User: The target is a thioredoxin domain-containing protein.
Target sequence: MNKFLTLLFFSFVLTSCAQENQTAFKKEALKNEMVALNGSNIAFKNILKKYKGKTVVIDVWASWCSDCIKGMPKVKALQSQFPTTTFLFISMDKTSEAWQKGIQKYEITGEHYMATDGMKGVFGKAINLDWIPRYMVIDKKGKIALFKAIEADDIKLIETLNTLN
Starting minibinder: DPLPNETNAERKERIADQARAAGLTDEEVERIFQRYLEIARRNGREDRIDQVLGYFERDVEEIAAQ

The predicted pose of the binder on its target:
Amino acid sequence: MNKFLTLLFFSFVLTSCAQENQTAFKKEALKNEMVALNGSNIAFKNILKKYKGKTVVIDVWASWCSDCIKGMPKVKALQSQFPTTTFLFISMDKTSEAWQKGIQKYEITGEHYMATDGMKGVFGKAINLDWIPRYMVIDKKGKIALFKAIEADDIKLIETLNTLN
Amino acid sequence: DPLPNETNAERKERIADQARAAGLTDEEVERIFQRYLEIARRNGREDRIDQVLGYFERDVEEIAAQ
Repeated sequence: MNKFLTLLFFSFVLTSCAQENQTAFKKEALKNEMVALNGSNIAFKNILKKYKGKTVVIDVWASWCSDCIKGMPKVKALQSQFPTTTFLFISMDKTSEAWQKGIQKYEITGEHYMATDGMKGVFGKAINLDWIPRYMVIDKKGKIALFKAIEADDIKLIETLNTLN
Repeated sequence: DPLPNETNAERKERIADQARAAGLTDEEVERIFQRYLEIARRNGREDRIDQVLGYFERDVEEIAAQ
């Protein structure tokens, strides 16, 4: 008599599990051109290749994002806790001026790139981006070890980093 | 971006005025805002109205530039 409720619950769980198990970036994310601080373009796959052999934390942020800025002290604490980890900041700002002013104003140390088409652009859609700050963890082989966190002190994020180091 | 001493309600109204000037109906404006409230809820951030307004403003700016 309640088979429809059981099927709806089961479907919900399967969707969540599939998302959590994603270990590879989609092709469109890997091909996406980003802007480096020197103004040059570089595909995301080549950014990842540059940091192969290191654990990487991706921090998707923007200078206009209040939660990103509010969380920056926690990001800096995470950097201190994991000094051999590369922190890769991918900005959702649409202008180099706003992006670089944000880096300077908030003293954000790490590797910096800008995805110029914003949160609804190719990269954002490929990672199912709906909220920033967004954290991802990439292992030393370039595989996704954590697909999504929205707090730098998220226990899954900390445990993932402890496992990989 | 919020103005000095602007409340969330005042900010929402200002962004909605920008959206209407860009040709959106009241229903379309409210639908965009409610979408970001739902995204905030899904992320356990339903109390982060100032962040929701940030997304709302970015969307309205993008629409106005078309």

Model: Every structure and every effect on binding here is a computed prediction, not a measurement.

User: The first round is R58Q, in the binder's third helix, where R58 rests against the target's W64. Does it improve binding?

Model: Yes, the prediction improves, and R58Q joins the running best. Q58 still lies against W64, so that contact apparently needs no positive charge. The contacts alone don't explain the gain.

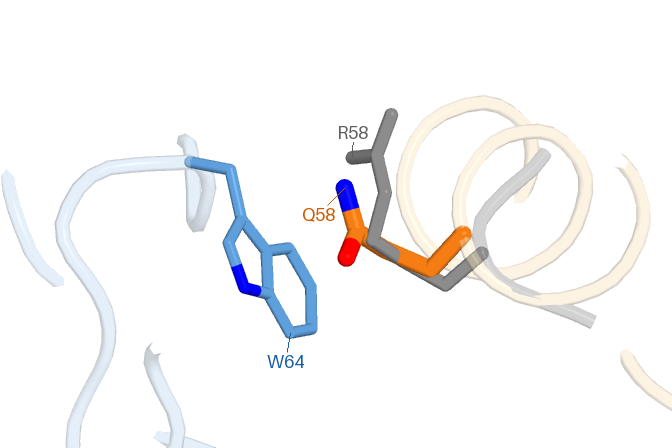
R58Q beside the target's W64, with the old side chain gray, the new one orange and target residues blue. Here and below, any dashes link polar atoms that lie close in one sampled model; the text follows the consensus of the predictions, so the two can differ.

User: Binder loop residue R45 touches the target's W131 and I150 and forms a salt bridge with E151. Is R45H a gain or a loss?

Model: A large predicted loss. H45 reaches only W131, and the binder's N43 loses its hydrogen bond to the target's D130. Histidine is probably too short and too weakly charged to pair with E151.

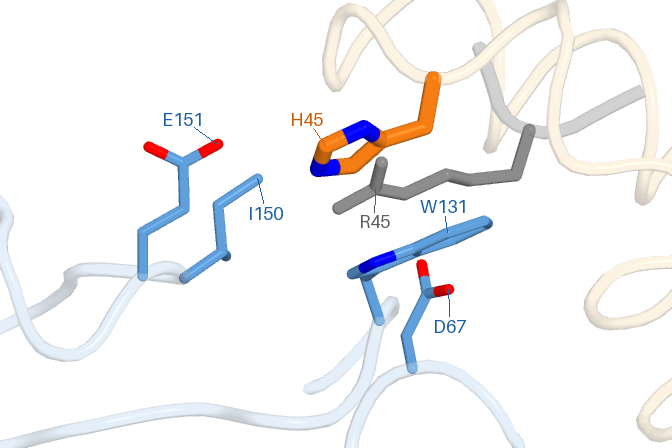
R45H with the target's W131, I150 and E151.

User: In the binder's second helix, Y36 hydrogen-bonds to the target's K120. What should Y36Q do?

Model: It is expected to diminish binding. Q36 makes no lasting contact with the target. Glutamine can form hydrogen bonds, but likely lacks tyrosine's reach.

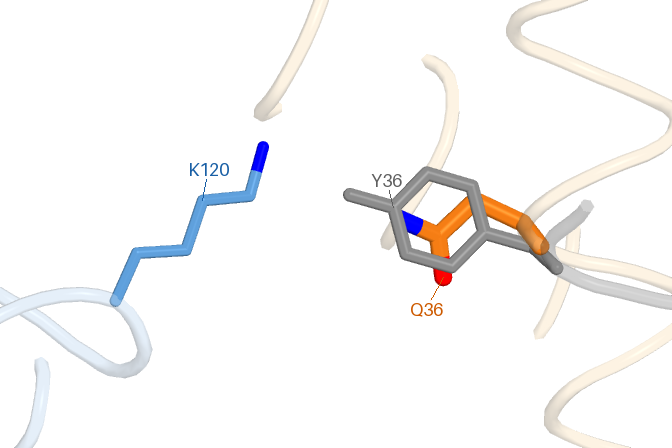
Y36Q with the target's K120.

User: Next is T25S+Y55H+Q58R. Loop residue T25 has no stable contact. In the third helix, Y55 nestles among the target's W64, M119, W131 and I132, hydrogen-bonding to the I132 backbone, and Q58 touches W64. Gain, loss or neutral?

Model: A predicted loss. H55 keeps the backbone bond but lies against W131 alone, R58 touches W64, and S25 stays uninvolved. The binder's Y36 and R48 also lose their links to the target's K120 and D67. Undoing the favorable R58Q may contribute, but the blame can't be assigned to one change.

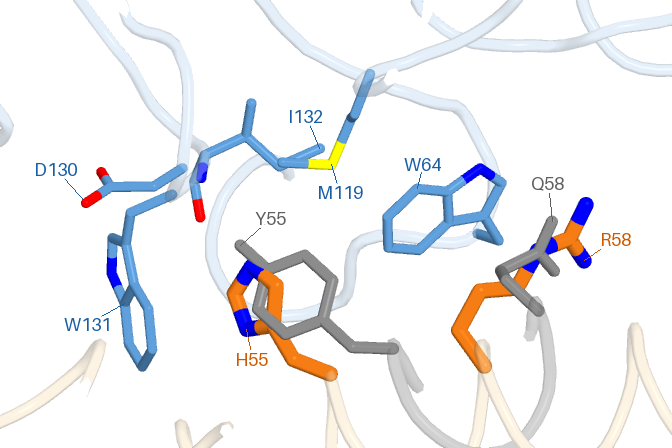
Y55H+Q58R with the target's W64, M119, W131 and I132.

User: N43, in the binder's second helix, hydrogen-bonds to the target's D130 and K148 and touches W131. With N43G, is binding increased, decreased or unchanged?

Model: Sharply decreased, in the prediction. With no side chain, G43 holds none of those contacts. Losing the amide's hydrogen bonds is the likely cause, and glycine may also loosen the helix.

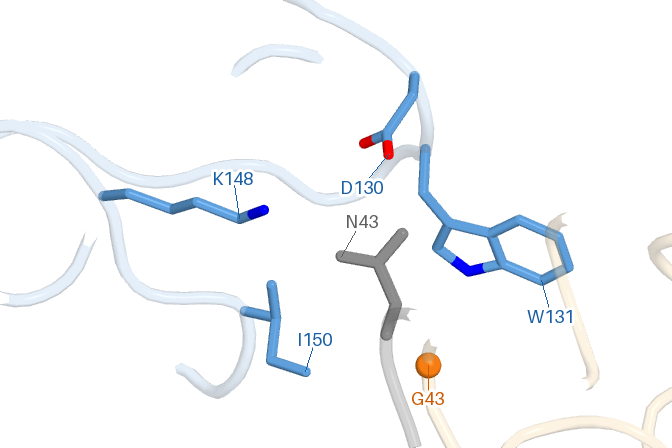
N43G with the target's D130, W131 and K148.

User: Now R45Y+R48Y+G54L. Binder loop residues R45 and R48 flank the target's W131 and pair with its E151 and D67, respectively, while G54 in the third helix grazes W64. Does this variant lose affinity?

Model: Yes, predicted affinity falls steeply. The binder has no reliable modelled placement, so new contacts can't be read. Removing both salt bridges is a plausible cause, though the leucine could also matter.

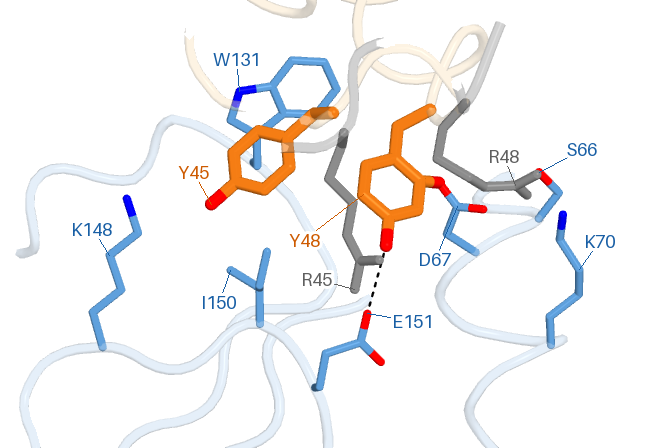
R45Y+R48Y with the target's D67, W131 and E151.

User: Take N43K+G54F+E62Y. N43 bonds to the target's D130 and K148, G54 skims W64, and E62 in the third helix forms a salt bridge with the target's K94. Is this an improvement?

Model: No, a large predicted regression, again without a trustworthy docked position. Lysine might repel K148, phenylalanine might crowd W64, and tyrosine can't form the salt bridge, but these effects can't be separated.

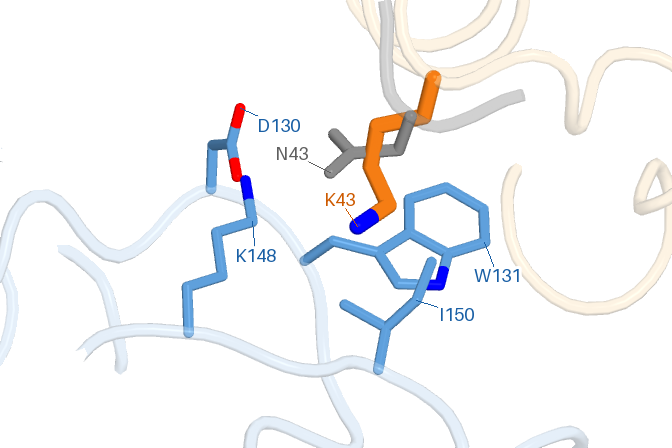
N43K, with the variant laid onto the earlier design's pose, near the target's D130, W131 and K148.

User: R45 spans the target's W131, I150 and E151. How does R45K come out, as a gain or a loss?

Model: A predicted gain, and it is carried forward. K45 keeps the E151 salt bridge and lies along W131 and I150. Unlike histidine, lysine preserves length and charge, which this spot seems to need. Its edge over arginine isn't evident from the contacts.

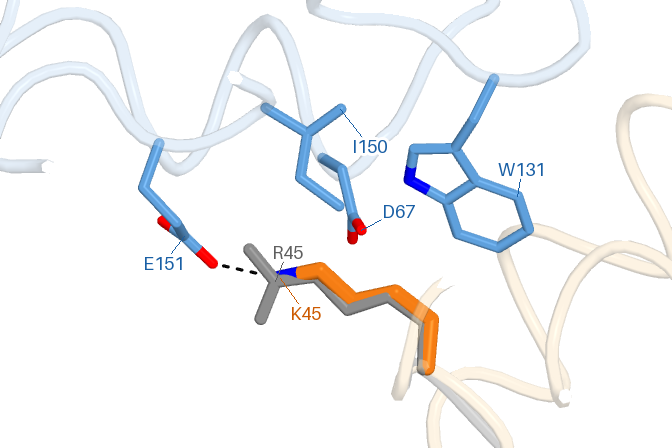
R45K with the target's W131, I150 and E151.

User: Consider D1M+Q51S+Y55H. The binder's N-terminal D1 brushes the target's W64. Q51, in the third helix, hydrogen-bonds to the target's S66, D67 and I132 and touches W131. Y55 sits among W64, M119, W131 and I132. What is the expected effect?

Model: It is expected to enhance binding, and all three changes enter the running best. M1 settles against W64. S51 gives up glutamine's hydrogen bonds but touches D67 and W131, and H55 this time keeps all of tyrosine's contacts. The binder's I39 and V52 now reach W131, although R48 leaves it and N43 loses its bond to D130. Better nonpolar contact with the two tryptophans may outweigh the lost bonds, but no single change can be credited.

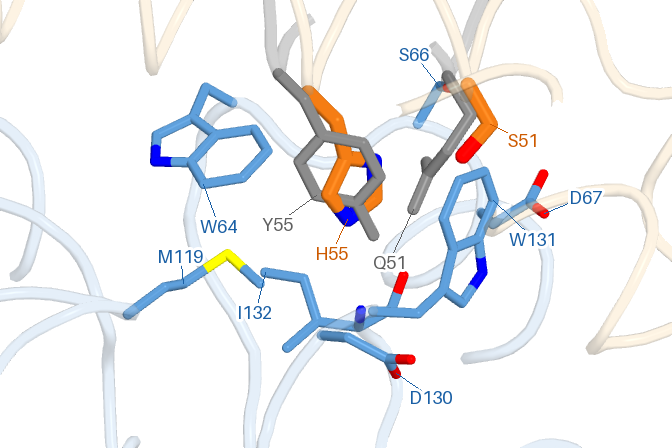
Q51S+Y55H with the target's W64, S66, D67, W131 and I132.

User: A40, in the binder's second helix, sits against the target's W131. How would you label A40M?

Model: As a predicted loss. M40 touches the same tryptophan and gains no other partner. The contacts show no clear cause, though the space may suit only a small side chain.

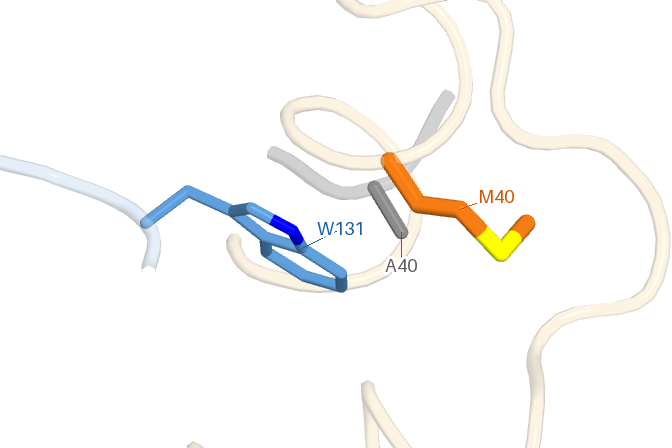
A40M with the target's W131.

User: The binder's E62 pairs with the target's K94. Does E62D increase binding, decrease it or leave it unchanged?

Model: Predicted binding is essentially unchanged, so the running best keeps E62. D62 forms the same salt bridge, perhaps because the flexible lysine accommodates a shorter acid.

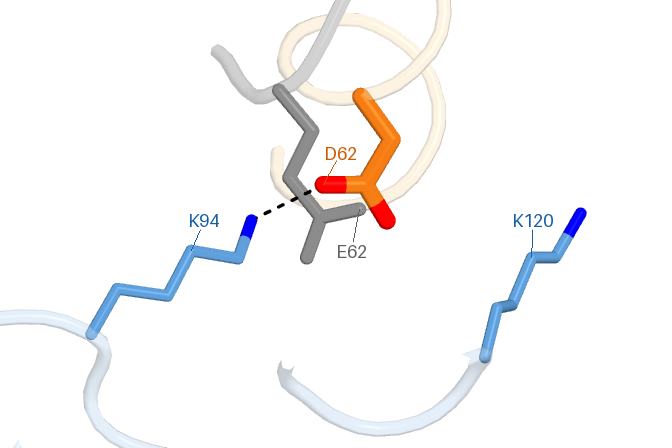
E62D with the target's K94 and K120.

User: D59, in the binder's third helix, forms a salt bridge with the target's K120. Does D59E cost affinity?

Model: No, predicted affinity is preserved, and D59 stays. E59 also pairs with K120, so either length of acid seems to serve.

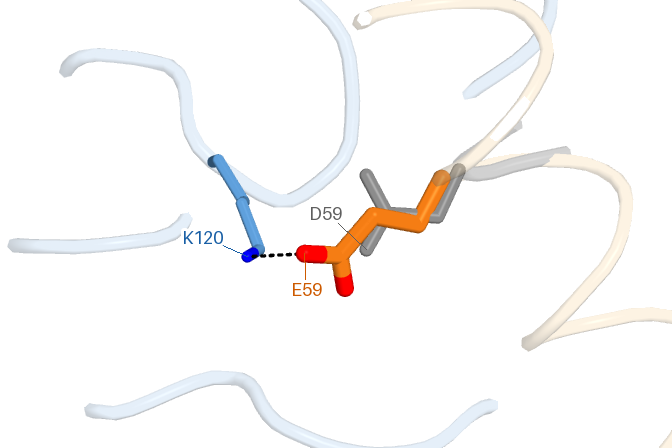
D59E with the target's K120.

User: The binder's H55 contacts the target's W64, M119, W131 and I132 and bonds to the I132 backbone. Does H55R improve on that?

Model: No, it is a predicted regression. R55 keeps W64 and M119 but leaves W131 and I132, bonding to the target's D130 backbone instead. The binder's I39 and V52 also slip off W131. A long, charged chain probably fits this largely nonpolar site less well than a compact ring.

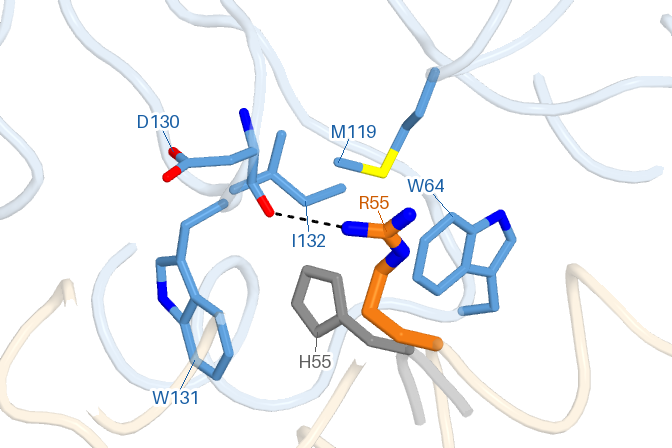
H55R with the target's W64, M119, D130, W131 and I132.

User: The binder's M1 leans on the target's W64. Is M1F a gain or a loss?

Model: Seemingly neither, by the prediction, so M1 remains. F1 touches W64 and adds the target's S66 without clear benefit. Either hydrophobic side chain appears adequate.

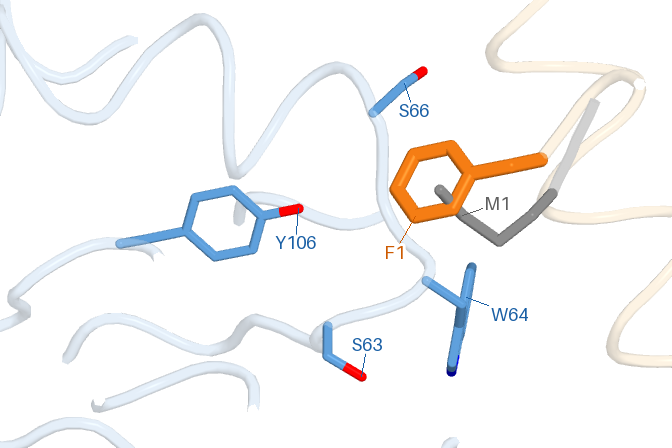
M1F with the target's W64 and S66.

User: D50E+D59E+E62D swaps three acids in the binder's third helix. D50 lies near the target's similarly charged D67, while D59 and E62 pair with its K120 and K94. What effect is expected?

Model: No real effect is expected, and the running best stands. Both salt bridges persist, as they do with the single changes. E50 no longer sits close to D67 and just grazes the target's S66, to which the binder's S51 gains a backbone hydrogen bond. Those adjustments apparently matter little.

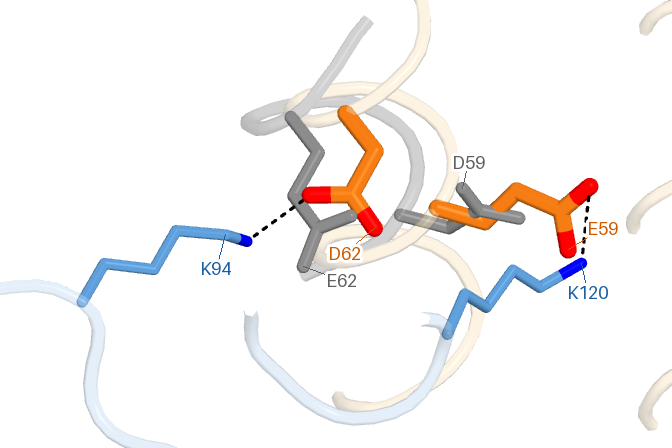
D59E+E62D with the target's K120 and K94.

User: H55 occupies the site lined by the target's W64, M119, W131 and I132, with its bond to the I132 backbone. Is H55W a gain, a loss or neutral?

Model: A large predicted loss. W55 touches all those residues and the target's D130 too, but the I132 bond disappears, and the binder's I39 and V52 lose W131. The bulkier ring may wedge the surfaces apart. Arginine loses the same bond and neighboring contacts, which suggests that they matter more than added bulk.

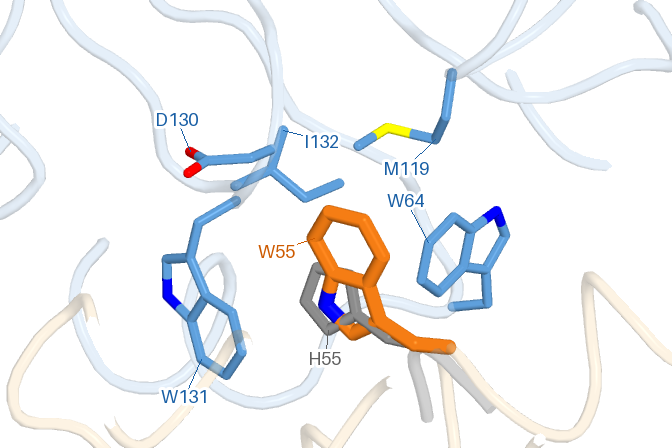
H55W with the target's W64, M119, D130, W131 and I132.

User: V52, in the binder's third helix, rests against the target's W131. How would you classify binding with V52E?

Model: Decreased, according to the prediction, so V52 stays. E52 still touches W131, reaches the target's S66 and hydrogen-bonds to its D67 backbone. However, it puts a negative charge near D67, and the binder's I39 loses W131. Repulsion and poorer nonpolar contact probably outweigh the new bond.

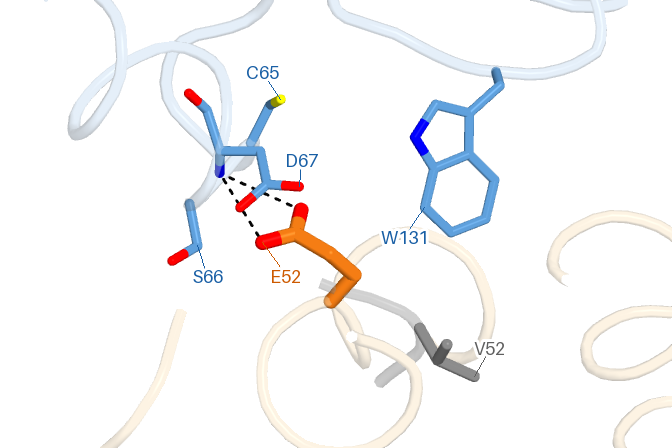
V52E with the target's S66, D67 and W131.

User: Which design is best overall?

Model: The one carrying D1M+R45K+Q51S+Y55H+R58Q. It is predicted to bind far better than the start, with a confidently modelled interface.
Its sequence: MPLPNETNAERKERIADQARAAGLTDEEVERIFQRYLEIARRNGKEDRIDSVLGHFEQDVEEIAAQ

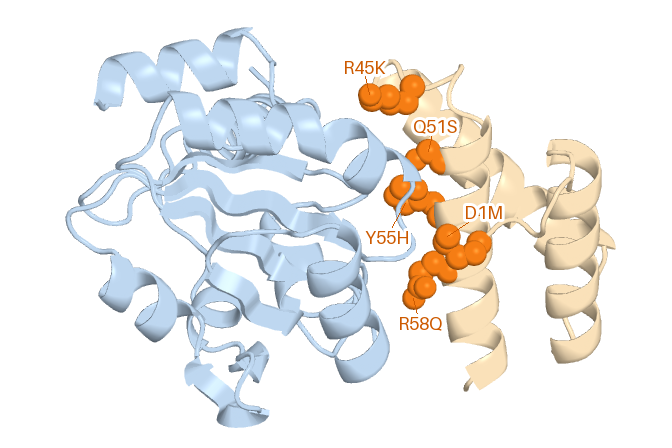
The final complex, with the target pale blue, the binder pale orange and side chains that differ from the start as orange spheres.

User: What does this target want from a binder?

Model: The predictions favor close, mostly nonpolar contact with the target's W131 and W64. Binder residues I39, A40, S51 and V52 surround W131, while M1 and Q58 meet W64, with phenylalanine equally acceptable at position 1. Binder position 55 lies between the tryptophans and favors a modest ring, histidine or tyrosine, that can hydrogen-bond to the target's I132 backbone.

Around this core, they favor a long, positive side chain at binder position 45, preferably lysine, for the target's E151, and asparagine at 43 for its K148. Tyrosine is preferred to glutamine at 36, although its bond to K120 is absent from the final model. R48 pairs with the target's D67 but is never changed alone. Either acid serves at 59 and 62, facing the target's K120 and K94.

The predictions disfavor glycine at binder position 43, histidine at 45, methionine at 40, glutamate at 52, and arginine or tryptophan at 55. Bulky residues at 54 appear only in combinations that fare badly, so their own effect remains uncertain.